Q: The target is a VRR-NUC domain-containing protein, with this sequence: MKQLDSGIWVFDSGYRGECPKEETDQIGYGTWMQHRFPDVLWFHVPNETGTSSRVQFVMKRQKMGVKAGIGDNVIMTPGVKHSCGMIEAKRRDKSKSRVSKEQSTVLTEMCRLGHYAAIAYGLDELKKATLFYFGLPFDVD

The starting minibinder is: QPSDESFKFMLELLLAYLKEQAENSDSKSSVWNFLDSSPEFFKRFRKKSIETLQALKDSGDFSKEKIREAAKEIKKVKPN

Predicted complex (target, then binder):
Amino acid sequence: MKQLDSGIWVFDSGYRGECPKEETDQIGYGTWMQHRFPDVLWFHVPNETGTSSRVQFVMKRQKMGVKAGIGDNVIMTPGVKHSCGMIEAKRRDKSKSRVSKEQSTVLTEMCRLGHYAAIAYGLDELKKATLFYFGLPFDVD
Amino acid sequence: QPSDESFKFMLELLLAYLKEQAENSDSKSSVWNFLDSSPEFFKRFRKKSIETLQALKDSGDFSKEKIREAAKEIKKVKPN
Repeated sequence: MKQLDSGIWVFDSGYRGECPKEETDQIGYGTWMQHRFPDVLWFHVPNETGTSSRVQFVMKRQKMGVKAGIGDNVIMTPGVKHSCGMIEAKRRDKSKSRVSKEQSTVLTEMCRLGHYAAIAYGLDELKKATLFYFGLPFDVD
Repeated sequence: QPSDESFKFMLELLLAYLKEQAENSDSKSSVWNFLDSSPEFFKRFRKKSIETLQALKDSGDFSKEKIREAAKEIKKVKPN
């Protein structure tokens, strides 16, 4: 893992090749979260841009110049260093997807506000990003 | 550490999202907290989340203890 200058954490195994679709990894993550952290409040939030006028109103009131881009996962149970976190899930092979400018802008703002922000490439990295948020060992083998 | 205003912003953002999802009951892009695909469960979970997070926001008390209490209250919603 590494931390960008913006404060965003990046979890990338370096794997390149055949890998599941992002949705498959998101389902696996949800199963793991329910088993590993049954008491943690976690929300899956769609990556759709421009689809929520309510979200756009909140963004505009905070003077953010983006339409949408809330990350895939919002953890509302406090971690070791933060009160909440946002984790963007991407495919395991980093070359098969991109983090949009909208997603990057929202994640950067989360860091500026003192929240946890991460990008995770694949299911194991998604687990590591979550364990890191809680200050726990990486028990994903 | 985030300020109370920073955490309030996160609550407002999440509440806006959850309320939009509640108006679109057929959305597959929903909360996977229990991996139960029952539409009835998701409706109960979203409603409880909105009520509880709104009460937390209105209280103005964003201590870790209050946040954990809100999370525990929402997690009382079970499949069936």

A: All structures and binding effects here are computed predictions, not measurements.

Q: What does the binder substitution V31->S do?

A: It is predicted to improve binding. Valine in this loop only grazes target H44, and serine lightly touches W42 as well. Binder F34 gains packing against target I27 and H44, while W32 loses H44. Binder Y17 trades target P46 for I70, and P2 loses target H115. The benefit may come from a small, polar residue letting the loop settle differently. This design becomes the template.

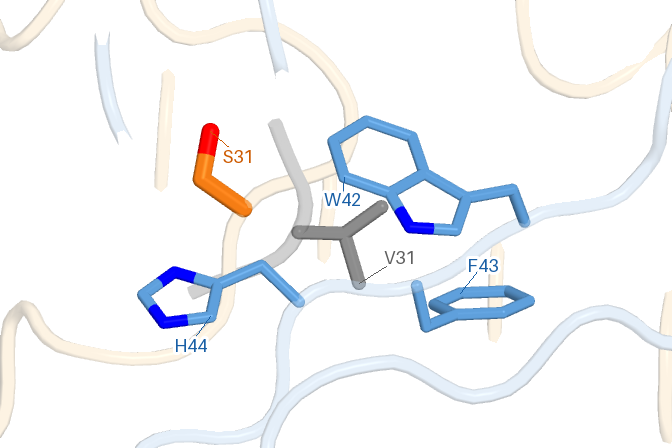
V31->S near target W42, F43 and H44, with the old side chain gray, the new one orange and target residues blue. Each close-up shows one of several predicted models, with close polar atoms joined by dashes; the discussion ignores those that don't recur across predictions.

Q: How about L14->H, S27->Q and F34->H?

A: Computed binding goes down sharply. On helix 1, H14 keeps target F43 and M76 but loses V74. In the loop, Q27 makes no steady contact, and H34 gives up phenylalanine's packing on target I27, G30, W42 and H44. Binder F45 and S49 also leave target F43. The more polar histidines may suit these surfaces poorly, but no single substitution can be blamed. The template stays.

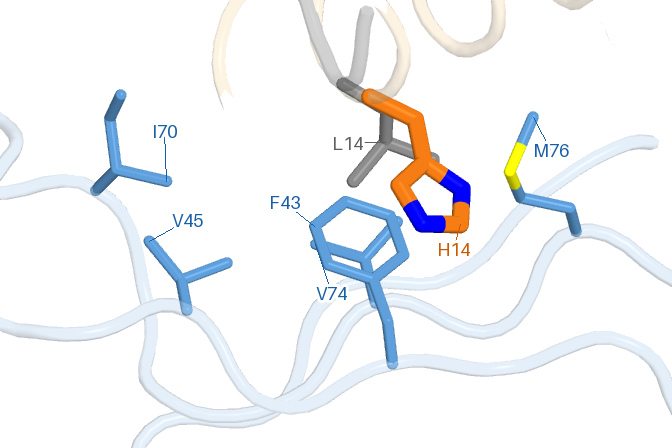
L14->H among target F43, V45, I70, V74 and M76.

Q: What happens with S6->K and F34->Y?

A: This design is predicted to bind better. On helix 1, K6 keeps serine's hydrogen bonds with target L113 and H115, and its longer side chain packs against L113 instead of H115. Y34 retains an aromatic ring against target I27 and H44, exchanging G30 and W42 for Q26. Either could be responsible, and both enter the template.

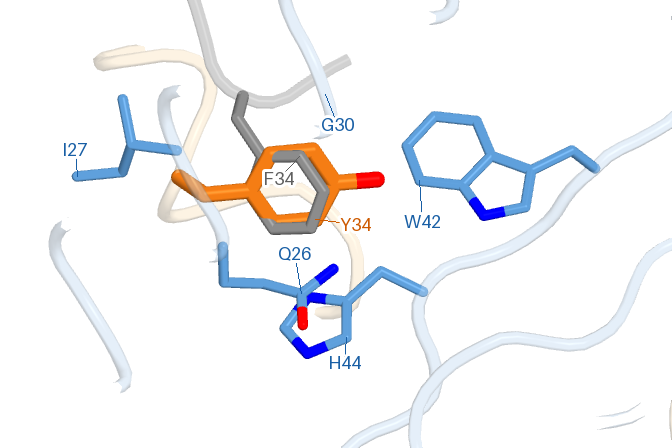
F34->Y near target Q26, I27, G30, W42 and H44, with the old binder laid onto the new pose.

Q: And L14->Q, Y17->A and F45->R?

A: Predicted binding is about the same. Q14 still packs against target F43 and M76. On the same helix, A17 loses tyrosine's hydrogen bond to the target P46 backbone and only brushes V45, T49, V55 and I70. On helix 2, R45 gives up target F43. Binder Y34 picks up target Q34, but the contacts do not explain why the losses cost so little. The template is unchanged.

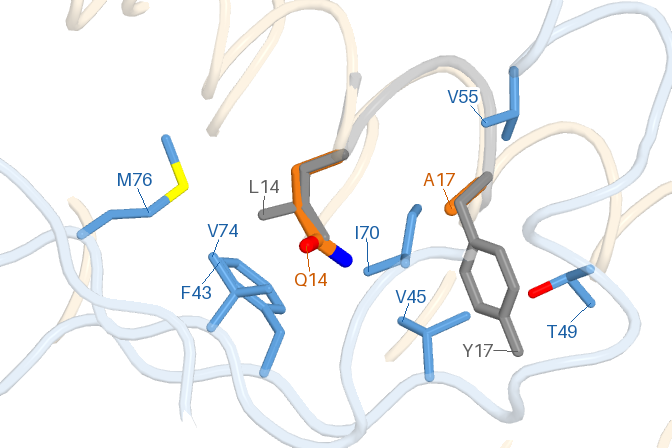
Y17->A and L14->Q beside target F43, V45, T49, V55, I70, V74 and M76.

Q: What about R68->A and K72->R on helix 3?

A: Computed binding hardly moves. A68 loses most of arginine's contact with target D39, while R72 packs against D39 and forms a salt bridge where lysine had barely reached. One arginine may simply stand in for the other. Neither substitution is kept.

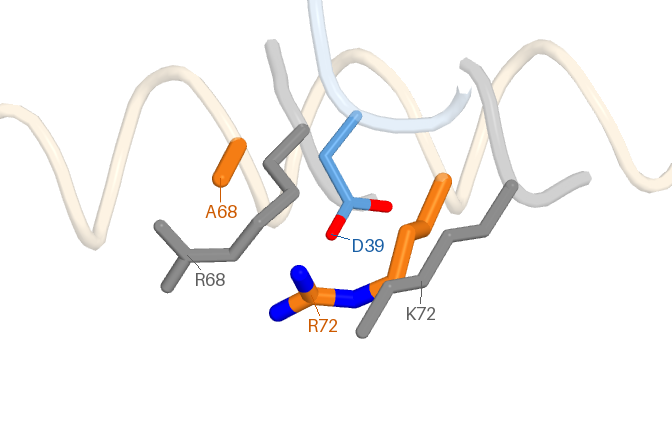
K72->R and R68->A beside target D39.

Q: How does E12->D with L13->P and I67->A fare?

A: It is much less likely to bind, by the model, and has no reliable placement on the target. In the template, E12 forms a salt bridge with target R61, L13 packs against V55, V58, M59 and I70, and I67 on helix 3 meets L41, T77 and P78. Aspartate shortens the acid's reach, proline tends to break helices and alanine removes hydrophobic bulk. Any of these could contribute, and the template stands.

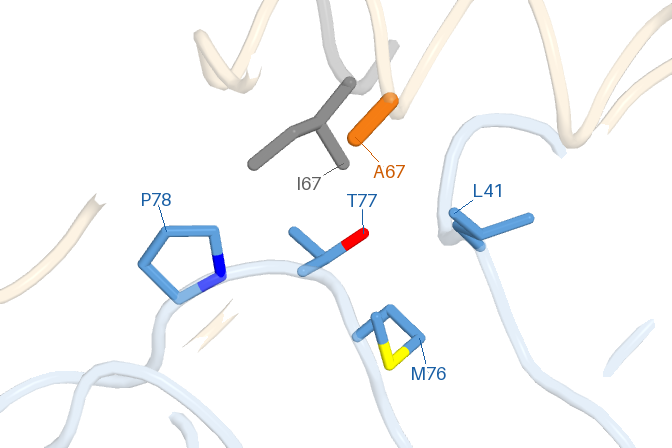
I67->A near target L41, M76, T77 and P78.

Q: What do M10->I and L14->K do?

A: They are predicted to weaken binding severely, leaving the pose uncertain. In the template, M10 on helix 1 lies against target M76, C84, M110 and H115, and L14 against F43 and M76. Branched isoleucine may fit less well than flexible methionine, and lysine brings a charge to a nonpolar patch. Both are dropped.

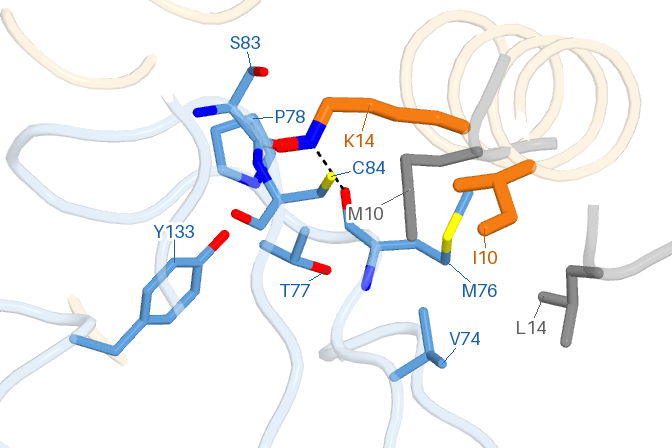
M10->I and L14->K with target V74, M76, T77, P78, S83, C84 and Y133.

Q: How about L14->M, S29->V and W32->S?

A: Computed binding goes up. M14 keeps target F43 and M76 and also reaches V74. In the loop, V29 packs against target F43 and P46, where serine only skimmed P46. S32 gives up most of tryptophan's contact with target W42, but binder S31 now packs there, and S30 forms a backbone-to-backbone hydrogen bond with target H44. Binder K6 loses target L113. A closer-fitting loop and added hydrophobic contact may outweigh the losses, though the credit cannot be divided. All three join the template.

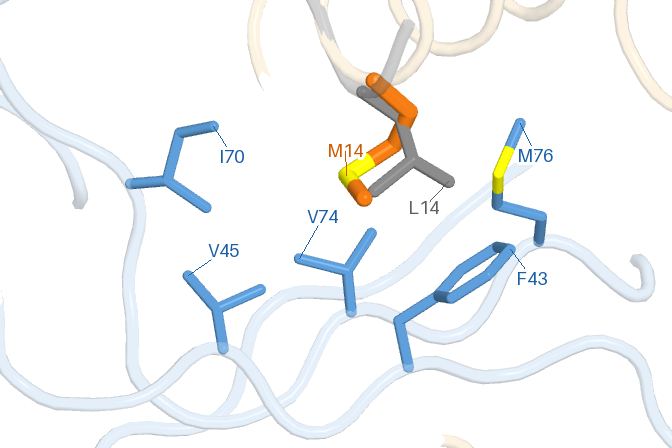
L14->M among target F43, V45, I70, V74 and M76.

Q: What comes of F7->P, L11->F and E12->V?

A: The design is predicted to bind far worse, and no dependable pose emerges. In the template, F7 packs against target M76 and C84, L11 against M76, and E12 pairs with R61. Proline removes an aromatic ring and may distort helix 1, phenylalanine could crowd target M76, and valine cannot form the salt bridge. The template remains.

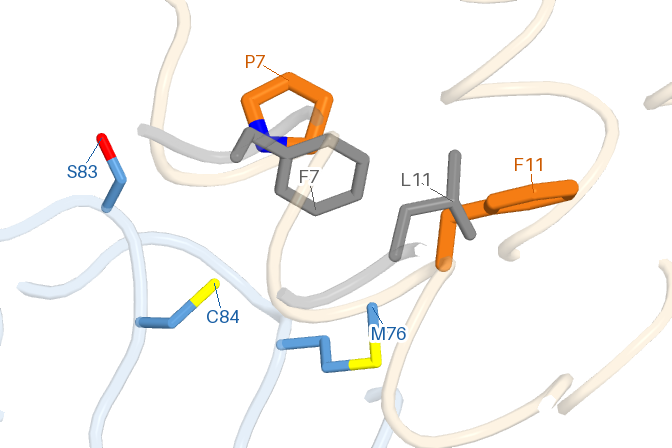
F7->P and L11->F near target M76, S83 and C84, with the variant laid onto the earlier design's pose.

Q: And M14->L, V29->S and S31->V?

A: These are predicted to impair binding greatly. All restore starting residues. L14 loses target V74, S29 exchanges packing on F43 and P46 for a hydrogen bond to E48, and V31 leaves W42. Binder F9, E12 and L13 also lose some packing. This suggests that M14, V29 and S31 matter as a group, and the template keeps them.

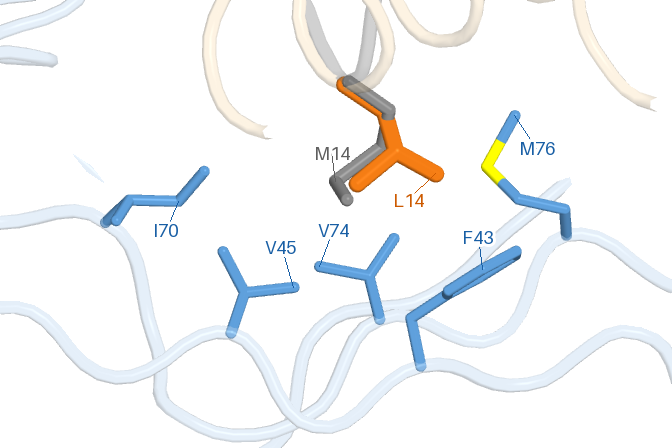
M14->L among target F43, V45, I70, V74 and M76.

Q: What about K8->L, E12->K and A71->G?

A: By the model, binding becomes much less likely, with no trustworthy pose. K8 has no steady target contact to lose. K12, however, puts a positive charge where glutamate pairs with target R61. G71 removes the methyl group resting on target V40 and L41 and may loosen helix 3. Charge repulsion is a plausible cause, but is not isolated here. None is kept.

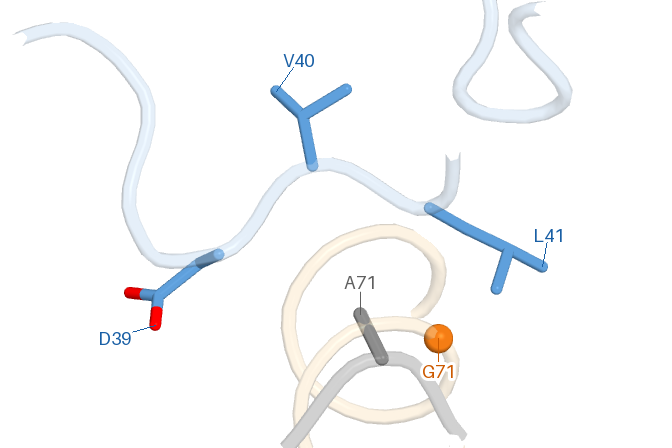
A71->G near target D39, V40 and L41, with the variant laid onto the earlier design's pose.

Q: How do L18->F, S27->N and K75->Y fare?

A: Predicted binding stays roughly level. F18 on helix 1 packs against target F43, which leucine only grazes, and N27 has no steady contact. On helix 3, Y75 hydrogen-bonds to the backbone of target V40 and W42, replacing lysine's bond to P38. Meanwhile, the binder loop loses its hydrogen bond with target H44 and its packing on P46 and W42. Gains and losses may cancel, and the template stays.

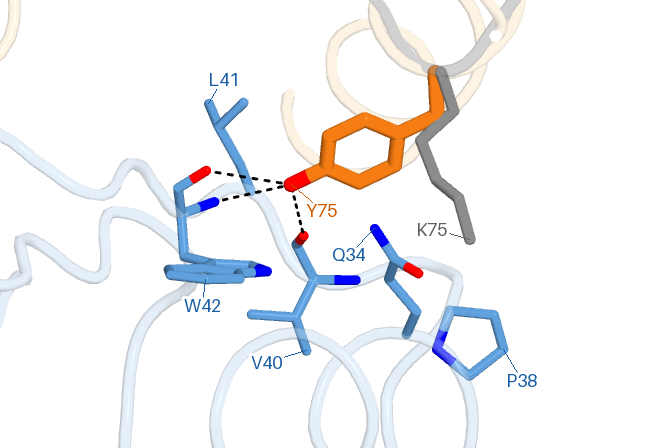
K75->Y near target Q34, P38, V40, L41 and W42.

Q: What does N33->G do in the loop?

A: It makes little difference to computed binding. Asparagine packs against target I27, G30 and T31 and hydrogen-bonds to T31, whereas glycine makes only glancing contact. Those interactions seem dispensable, perhaps because such an exposed hydrogen bond competes with water. The template retains N33.

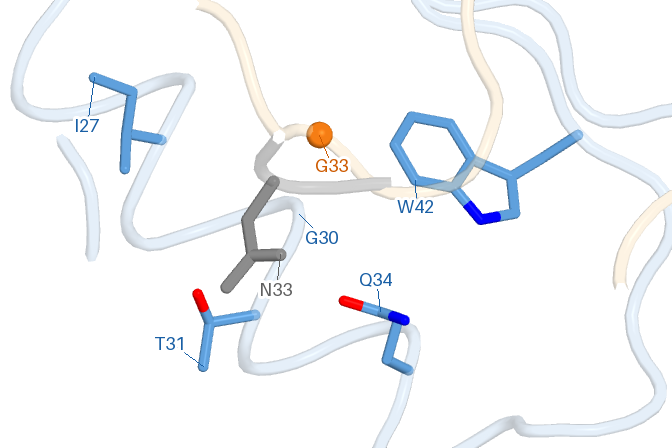
N33->G near target I27, G30, T31, Q34 and W42.

Q: And K6->E with I74->K?

A: Computed binding falls steeply, and the pose becomes uncertain. In the template, K6 hydrogen-bonds to target H115 through its backbone, which glutamate could also do. I74 on helix 3 only brushes target L41 and F43. The contacts explain little, though reversing a charge or adding one near hydrophobic residues could be costly. Both are discarded.

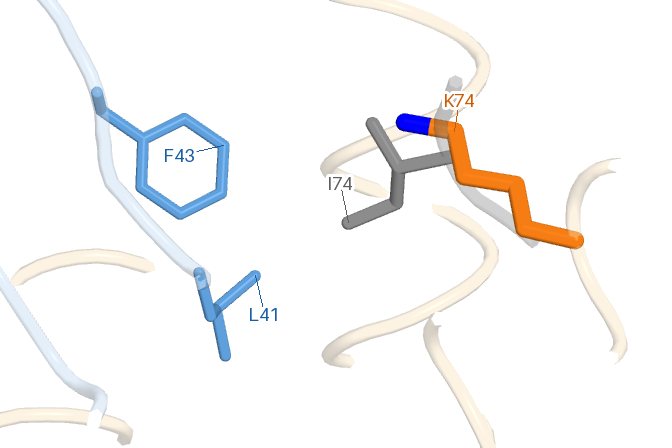
I74->K near target L41 and F43, with the variant laid onto the earlier design's pose.

Q: What happens with K19->D?

A: It is predicted to weaken binding greatly, with no reliable pose. K19 on helix 1 packs against target R54. An acid might seem a good partner for arginine, but aspartate lacks lysine's long carbon chain and is less favorable in helices, which may matter more. K19 stays.

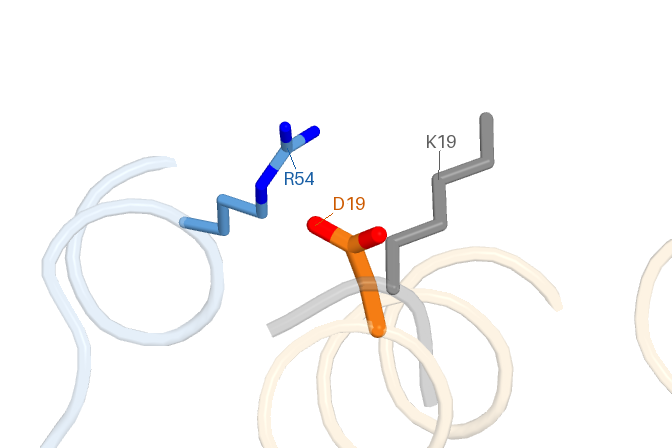
K19->D beside target R54, with the variant laid onto the earlier design's pose.

Q: How about M10->N and R68->I?

A: This design is predicted to bind much worse and cannot be placed with confidence. Short, polar asparagine replaces the methionine against target C84, M110 and H115, while isoleucine removes a positive charge beside target D39. Since the design with A68 holds level, position 10 is the likelier cause, though that design also has R72 to compensate. Neither is kept.

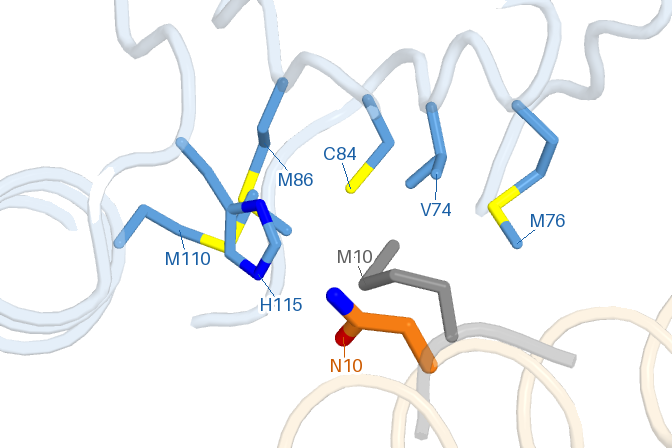
M10->N among target V74, M76, C84, M86, M110 and H115.

Q: Which design is best overall?

A: The template carrying S6->K, L14->M, S29->V, V31->S, W32->S and F34->Y. It has a confidently modelled interface and is predicted to bind far better than the start. Its sequence is: QPSDEKFKFMLELMLAYLKEQAENSDSKVSSSNYLDSSPEFFKRFRKKSIETLQALKDSGDFSKEKIREAAKEIKKVKPN

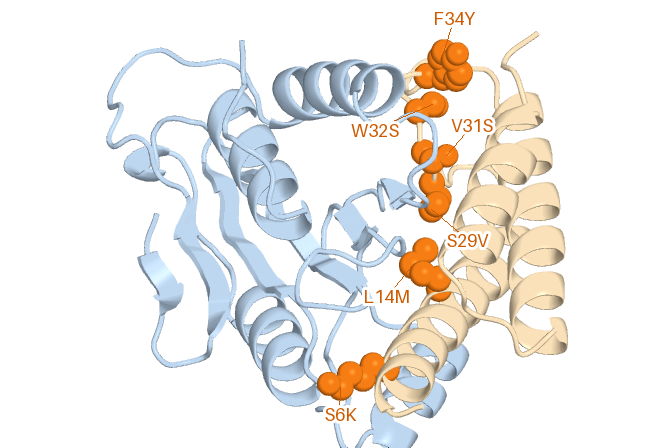
The final complex, with the target pale blue, the binder pale orange and side chains that differ from the start as orange spheres.

Q: What does this target want from a binder?

A: The predictions favor an intact helix 1 with a hydrophobic face: F7, M10 and M14 against target F43, V74, M76, C84 and M110, and F9 and L13 around target V58. At its edge, they favor an acid at position 12 for target R61 and the long K19 against target R54, which also pairs with binder E20.

In the loop, the favored combination is hydrophobic V29 against target F43 and P46 with small serines at 31 and 32, while the S30 backbone bonds to target H44. On helix 3, nonpolar I67 and A71 cover target L41, with an arginine near target D39. Binder positions 17, 33 and 45 appear more forgiving.

The predictions argue against aspartate at 19. Designs with proline in helix 1, a replacement for M10 or E12, or lysine at 14 or 74 also fare poorly, though those substitutions all come alongside others.